The binder covers a helical stretch of a bacterial transferase hexapeptide (six repeats) protein, where hydrophobic side chains lie beside several arginines.

Target sequence: MIHLRLADFLSALLYRMLGRVFGMFGAYGRGARIVRPRHIFGARNIYLGPDASILGGAYLIARGGTDQPPRLELAEGAAVGHLAHIVCLRRVSIGAHALLADRVFITDNGHSYADAGRPIVQQPLQYLGDAEIGPGSWVGEGASIIAARVGRNCVIAAGAVVTRDIPDYSVAVGAPARVVRRYCPERQAWLRTGSDGNFTE

Starting minibinder, 77 residues: SSIKSIMRVIYMYMFLDKYLDEEDPELRALLERLMALNRKAFMALLAGDDEGVEENFEKFVKLGKKFEKEYRKKKGI

The two are predicted to dock like this:
Amino acid sequence: MIHLRLADFLSALLYRMLGRVFGMFGAYGRGARIVRPRHIFGARNIYLGPDASILGGAYLIARGGTDQPPRLELAEGAAVGHLAHIVCLRRVSIGAHALLADRVFITDNGHSYADAGRPIVQQPLQYLGDAEIGPGSWVGEGASIIAARVGRNCVIAAGAVVTRDIPDYSVAVGAPARVVRRYCPERQAWLRTGSDGNFTE
Amino acid sequence: SSIKSIMRVIYMYMFLDKYLDEEDPELRALLERLMALNRKAFMALLAGDDEGVEENFEKFVKLGKKFEKEYRKKKGI
């Protein structure tokens, strides 16, 4: 850790200058911070809001491949932990003050496998749907968000695999992820739900 | 590229970092010129051109002194 403090400082300074002085990113907001990324492709398509942060080892890809330019966006105060892996062909967004723990995987795409007569590696990447993390949400370590919208102020458990939309104010767990709690405003409490996301109490 | 040239480009980044969000039009105009010198020095560094780094650094220091004088004047410090 001590050996990496200077390296982290210099890396964050470099990327701040690449974003703020060289204009290499789509946006690089005041106070935004990227530390020692392992890989960045398509920085011009990456938009960092004020105070957005990405900790060390991130793998960020925002390259085209559809009829619309890609947009990978972190809103104000979004915080992404170490070793994140984010792949964007069209739209990936992380909402204001969302907290993503280490090793989170987010993608809006995947390889086609429609042609059973060809190896999948020889089939193109295709857009599967926007991937979104709503404002204020907490995504646990090692979770995956695949072409799905996580709503506002949600909790995604560690290791969960989200392949379907998660409503606002929900707790989702598992692979595939299921809603197990939701905030009930009338009772001012987080209550248990069934696998369909409806209150069981 | 020499260690000296690397340190000069880092100095320029650290100077700029303090003022990147300045909005006053006159200070901003000076800041844009400082940013251009930083870009030139960085490109020289990548090309292994230590003389280019030094030339742009020297221009940066002179303009940076002017910027700080105007900054203090406008901020009342």

All structures and binding outcomes here come from computation, not experiment. Residues belong to the binder unless marked as the target's. Each variant is made from, and compared with, the working design, meaning the best so far.

## Variant 1

What does p.Arg39Gly do in helix 2?

Prediction: It is expected to reduce affinity greatly. Arg39 lies against target Val21 and Phe22 and hydrogen-bonds to that valine's backbone. With glycine, no reliable binding pose emerges, probably because those side-chain contacts are lost and the helix may loosen.

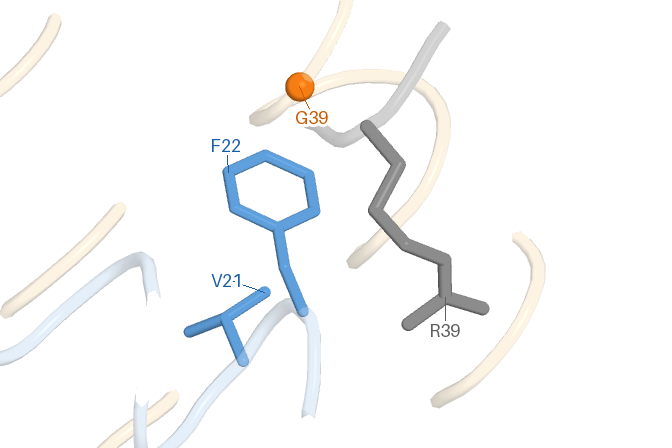
The p.Arg39Gly site beside target Val21 and Phe22, with the old side chain gray, the new residue orange and target residues blue. Each close-up shows one of several predicted models, with close polar atoms joined by dashes; the text goes by what most predictions agree on, which may be fewer bonds.

## Variant 2

How does p.Tyr13Met in helix 1 fare?

Prediction: Predicted affinity is much higher, and this becomes the working design. Both side chains touch target Leu13 and Met17, but methionine may suit this greasy patch because it has no hydroxyl to bury. Met14 also gains target Phe9, and Leu20 takes over from Asp17 in packing against target Arg16.

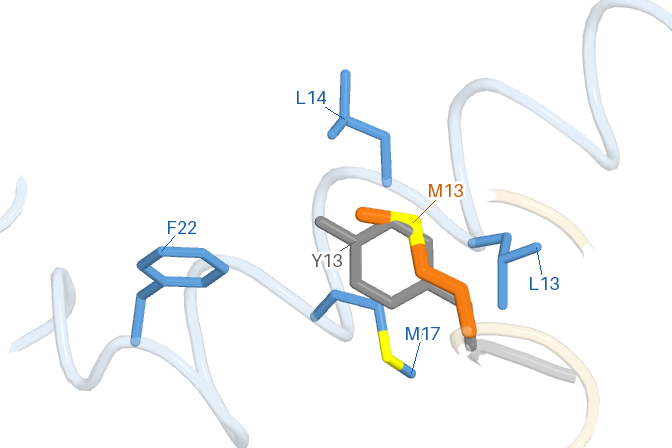
The p.Tyr13Met site among target Leu13, Leu14, Met17 and Phe22.

## Variant 3

What follows from pairing p.Leu20Glu in the loop with p.Phe42Met in helix 2?

Prediction: The pair is predicted to destabilize the complex severely. Leu20 normally rests on target Arg16, Met17 and Arg20, and Phe42 on target Leu14 and Phe22. The variant cannot be placed confidently, and disturbing either hydrophobic contact could be responsible.

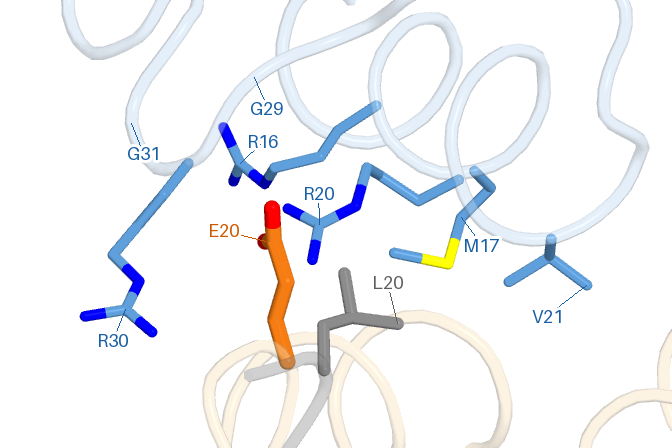
The p.Leu20Glu site, overlaid on the earlier pose, near target Arg16, Met17 and Arg20.

## Variant 4

How does the binder respond to p.Met13Ser with p.Leu20Phe?

Prediction: It is expected to be a much weaker binder. Ser13 still touches target Leu13 and Met17, while Phe20 keeps leucine's packing partners and adds target Val21. Small, polar serine probably covers its patch poorly, though neither replacement is tested alone.

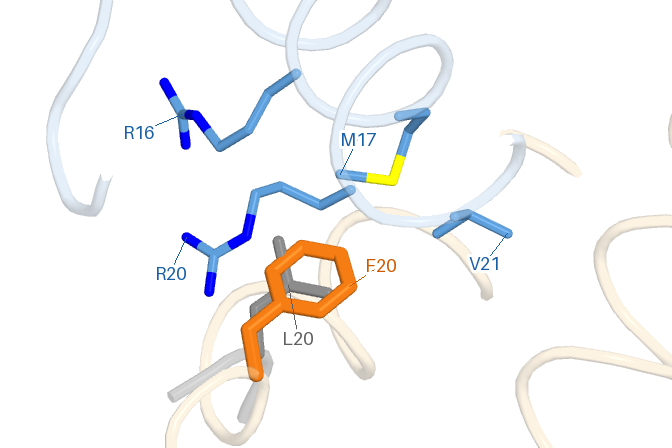
The p.Leu20Phe site with target Arg16, Met17, Arg20 and Val21.

## Variant 5

What is the effect of p.Met43Phe in helix 2?

Prediction: Predicted affinity is essentially unchanged, so Met43 stays. Methionine only grazes target Phe22, whereas phenylalanine sits against it. The added aromatic contact brings no evident benefit here.

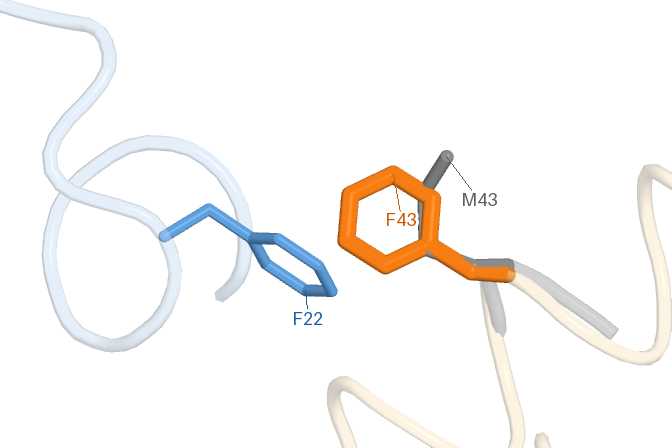
The p.Met43Phe site next to target Phe22.

## Variant 6

What happens with p.Leu20Met and p.Phe42Arg together?

Prediction: This variant is far inferior by the score. It has no dependable pose. Arginine puts a charge where Phe42 meets target Leu14 and Phe22, a plausible penalty, although the loop replacement may contribute.

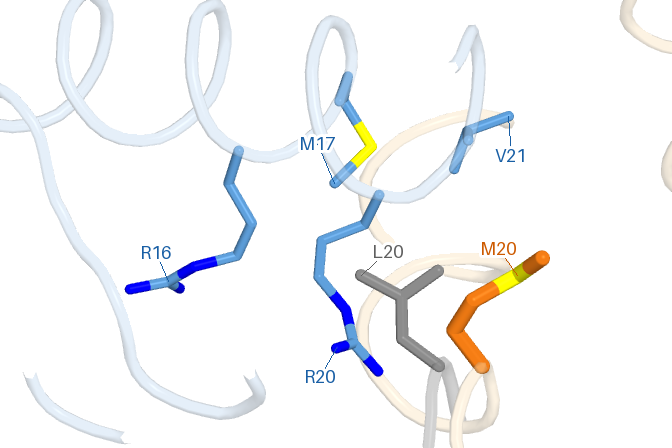
The p.Leu20Met site facing target Arg16, Met17, Arg20 and Val21.

## Variant 7

How does p.Leu20Tyr compare with the working design?

Prediction: The two are about level by the score, and Leu20 is retained. Tyr20 keeps target Arg16 and Arg20 as packing partners, trades target Met17 for Val21, and loses a backbone hydrogen bond to target Arg20. Elsewhere, Ile10, Asp17 and Asn38 gain packing with target Leu10, Arg16 and Met17, respectively, so gains and losses may cancel.

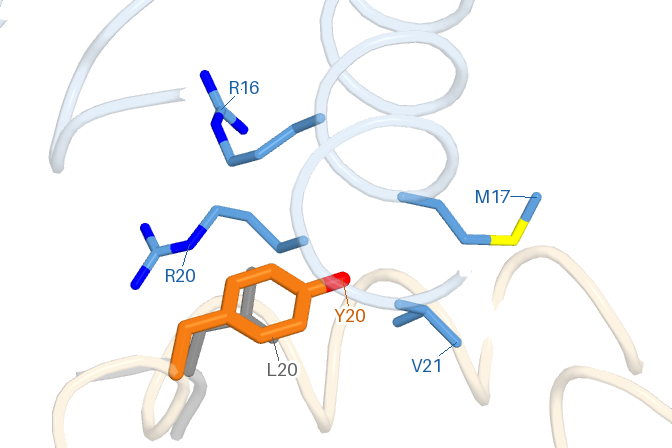
The p.Leu20Tyr site alongside target Arg16, Met17, Arg20 and Val21.

## Variant 8

What comes of p.Ala29Lys, p.Met35Glu and p.Met43Leu in helix 2, plus p.Gly52Lys in helix 3?

Prediction: Predicted affinity is lower. Glu35 touches target Val21 as methionine does, but Arg39 stops packing against that valine. Lys29, Leu43 and Lys52 make no lasting target contact, so suspicion falls on the carboxylate beside a hydrophobic side chain, without proof.

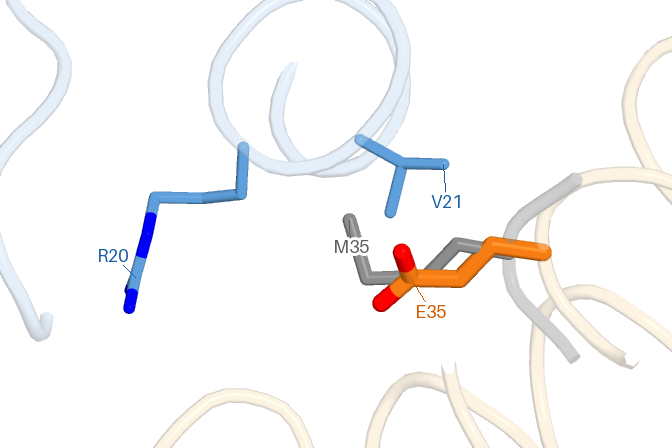
The p.Met35Glu site near target Arg20 and Val21.

## Variant 9

What results from p.Met13Phe in helix 1 with p.Glu55Lys in helix 3?

Prediction: The pair is expected to enhance affinity, and both enter the working design. Phe13 keeps methionine's contacts with target Leu13 and Met17 and also reaches target Leu14. A ring without a hydroxyl plausibly fills this patch more fully. Position 55 has no steady target contact before or after, but its charge reversal could still matter.

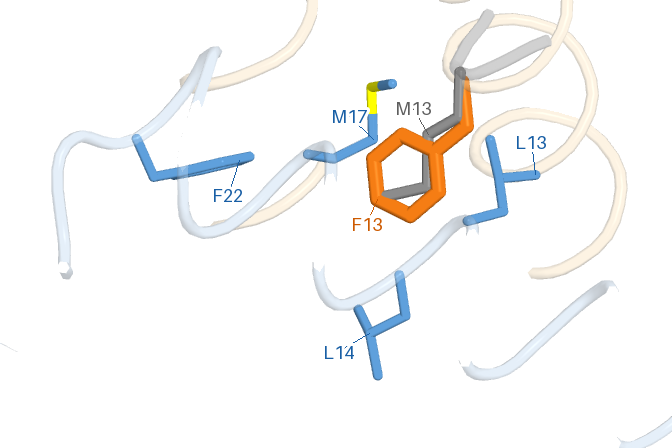
The p.Met13Phe site amid target Leu13, Leu14, Met17 and Phe22.

## Variant 10

How do p.Asn38Ala and p.Met43Phe in helix 2 fare with the terminal replacements p.Ser1Met and p.Ile77Arg?

Prediction: Together they are predicted to stabilize the complex, and all four are carried forward. Ala38 gives up asparagine's glancing contacts with target Val21 and Phe22. Phe43 gains target Phe22, and Phe13 shifts from target Leu14 to that same ring, while neither terminus engages the target. An aromatic cluster may help, but p.Met43Phe alone is neutral in variant 5, so no single replacement earns the credit.

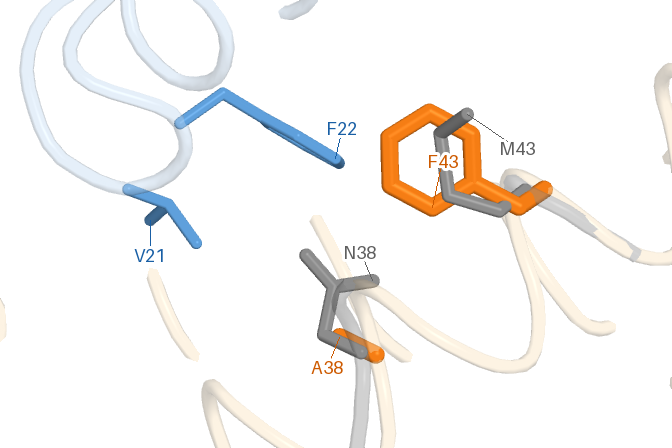
The p.Asn38Ala and p.Met43Phe sites with target Val21 and Phe22.

## Variant 11

What do p.Phe13Tyr, p.Met14Phe, p.Met35Val and p.Arg39Met do across helices 1 and 2?

Prediction: Predicted affinity is far lower. No convincing pose remains. The replacements restore the hydroxyl at position 13, alter the side chains touching target Phe9 and Val21, and remove the arginine that bonds to the target backbone. Variants 1 and 2 make positions 39 and 13 plausible causes.

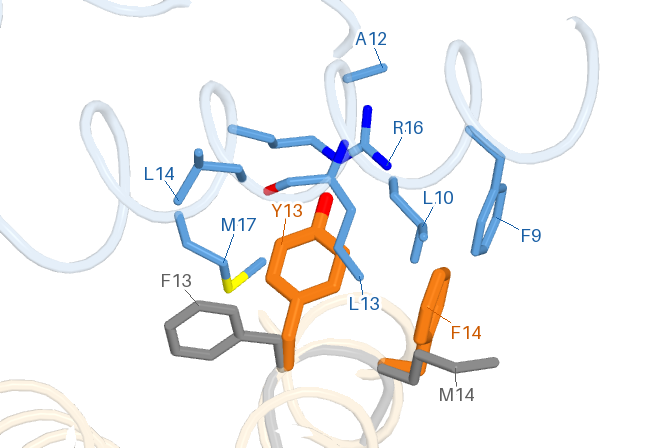
The p.Phe13Tyr and p.Met14Phe sites, overlaid on the earlier pose, near target Phe9, Leu13 and Met17.

## Variant 12

What happens when p.Ile10Glu in helix 1 accompanies p.Arg39Tyr?

Prediction: A much weaker binder is expected. Its position on the target is uncertain. Glutamate brings charge to where Ile10 meets target Leu10, and tyrosine probably cannot reproduce arginine's hydrogen bond to target Val21. Either could account for the result.

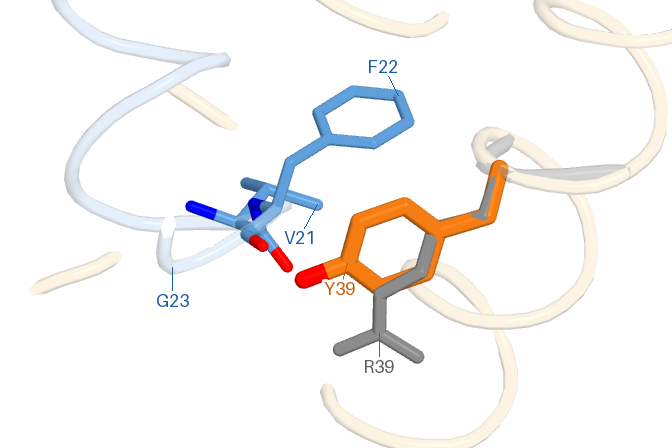
The p.Arg39Tyr site, superimposed on the earlier pose, beside target Val21, Phe22 and Gly23.

## Variant 13

What does p.Asp17Leu do in helix 1?

Prediction: It is expected to reduce affinity sharply. Asp17 touches target Leu13 and Met17 and forms a salt bridge with target Arg16. Leucine touches target Arg16 and Met17 but cannot pair charges. Although Met14 gains target Leu13, both Leu16 and Leu20 lose target Met17, suggesting that the salt bridge also helps position its neighbours.

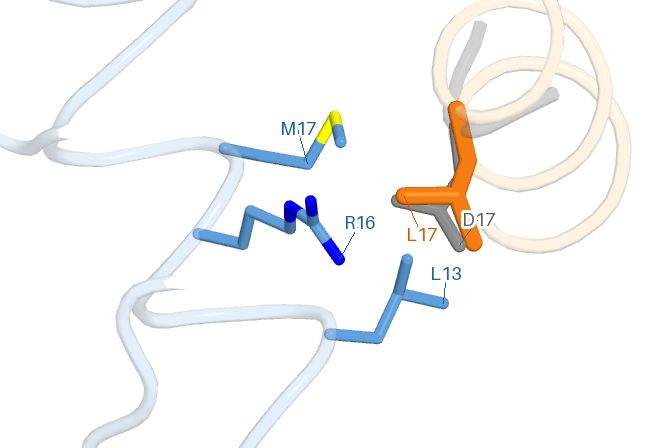
The p.Asp17Leu site with target Leu13, Arg16 and Met17.

## Variant 14

How does p.Leu20Trp fare in the loop?

Prediction: By the score, it is greatly inferior. Trp20 keeps target Arg20 but leaves target Arg16 and Met17 for target Gly29 and Arg30. Leu16 loses target Met17, and Asp21 loses its salt bridge to target Arg20. Since tyrosine is tolerated in variant 7, the larger indole may exceed the available room.

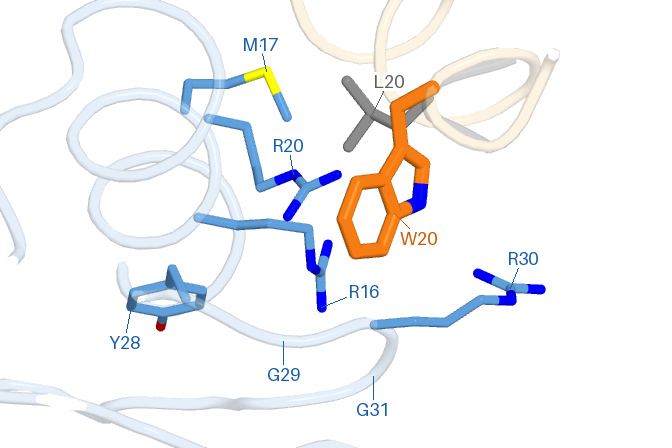
The p.Leu20Trp site among target Arg16, Met17, Arg20, Gly29 and Arg30.

## Variant 15

What is the combined effect of p.Phe13Tyr, p.Leu16Ala, p.Leu20Val and p.Phe42Leu?

Prediction: They are predicted to destabilize the complex greatly. No trustworthy pose is found. Leu16 and Leu20, which cover target Met17, both shrink, as does Phe42 over target Leu14 and Phe22. Thinner packing and the returning hydroxyl at position 13 may both contribute.

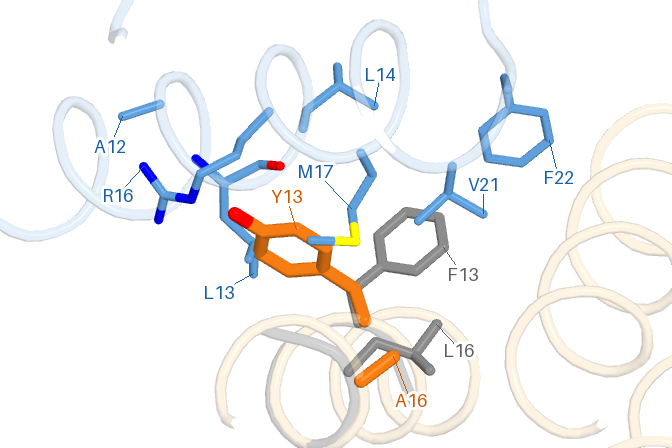
The p.Phe13Tyr and p.Leu16Ala sites, overlaid on the earlier pose, with target Leu13, Met17 and Phe22.

## Variant 16

Where do p.Phe13Ile, p.Asp17Tyr, p.Leu20Met and p.Arg39Val lead?

Prediction: Predicted affinity is much lower. The variant lacks a reliable pose. It removes the side chains that bond to target Arg16 and the target Val21 backbone, and reshapes those around target Met17. Their separate effects are unresolved.

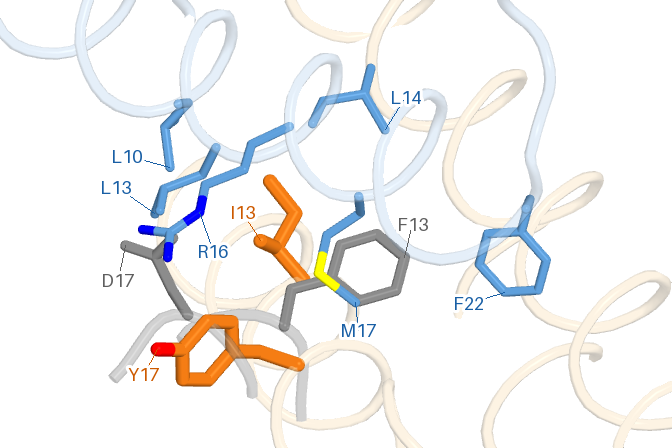
The p.Phe13Ile and p.Asp17Tyr sites near target Leu13, Arg16, Met17 and Phe22.

## What this target wants

Variant 10 is the best overall, with far higher predicted affinity than the start. It carries p.Ser1Met, p.Tyr13Phe, p.Asn38Ala, p.Met43Phe, p.Glu55Lys and p.Ile77Arg.

Final sequence: MSIKSIMRVIYMFMFLDKYLDEEDPELRALLERLMALARKAFFALLAGDDEGVEKNFEKFVKLGKKFEKEYRKKKGR

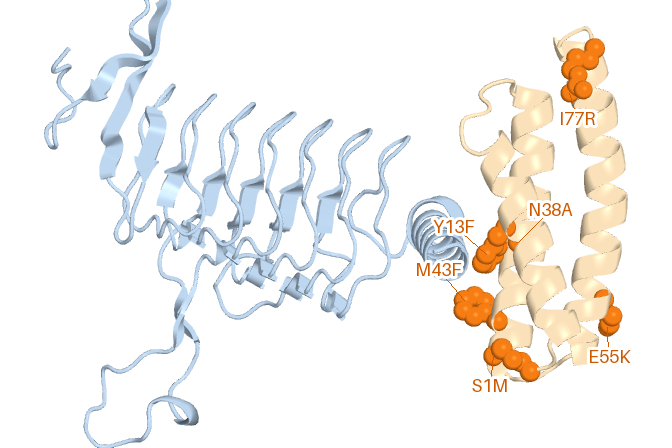
The whole final complex, with the target pale blue, the binder pale orange and side chains that differ from the start as orange spheres.

The predictions favor hydrophobic cover over the target's helical patch, especially phenylalanine or methionine at position 13 against target Leu13 and Met17. Ile10, Met14, Leu16, Met35, Phe42 and Phe43 complete that cover, though their individual worth is less certain. Leucine suits position 20, with tyrosine tolerated in an earlier working design.

They also favor specific polar partners: Arg39 for the backbone of target Val21, and Asp17 for target Arg16. Asp21 and Glu23 add modelled salt bridges to nearby target arginines, but neither is varied.

The predictions disfavor tyrosine at 13, leucine at 17, tryptophan at 20 and glycine at 39. On the weaker evidence of combined replacements, they also argue against shrinking the hydrophobic side chains or placing charges at positions 10, 20, 35 and 42.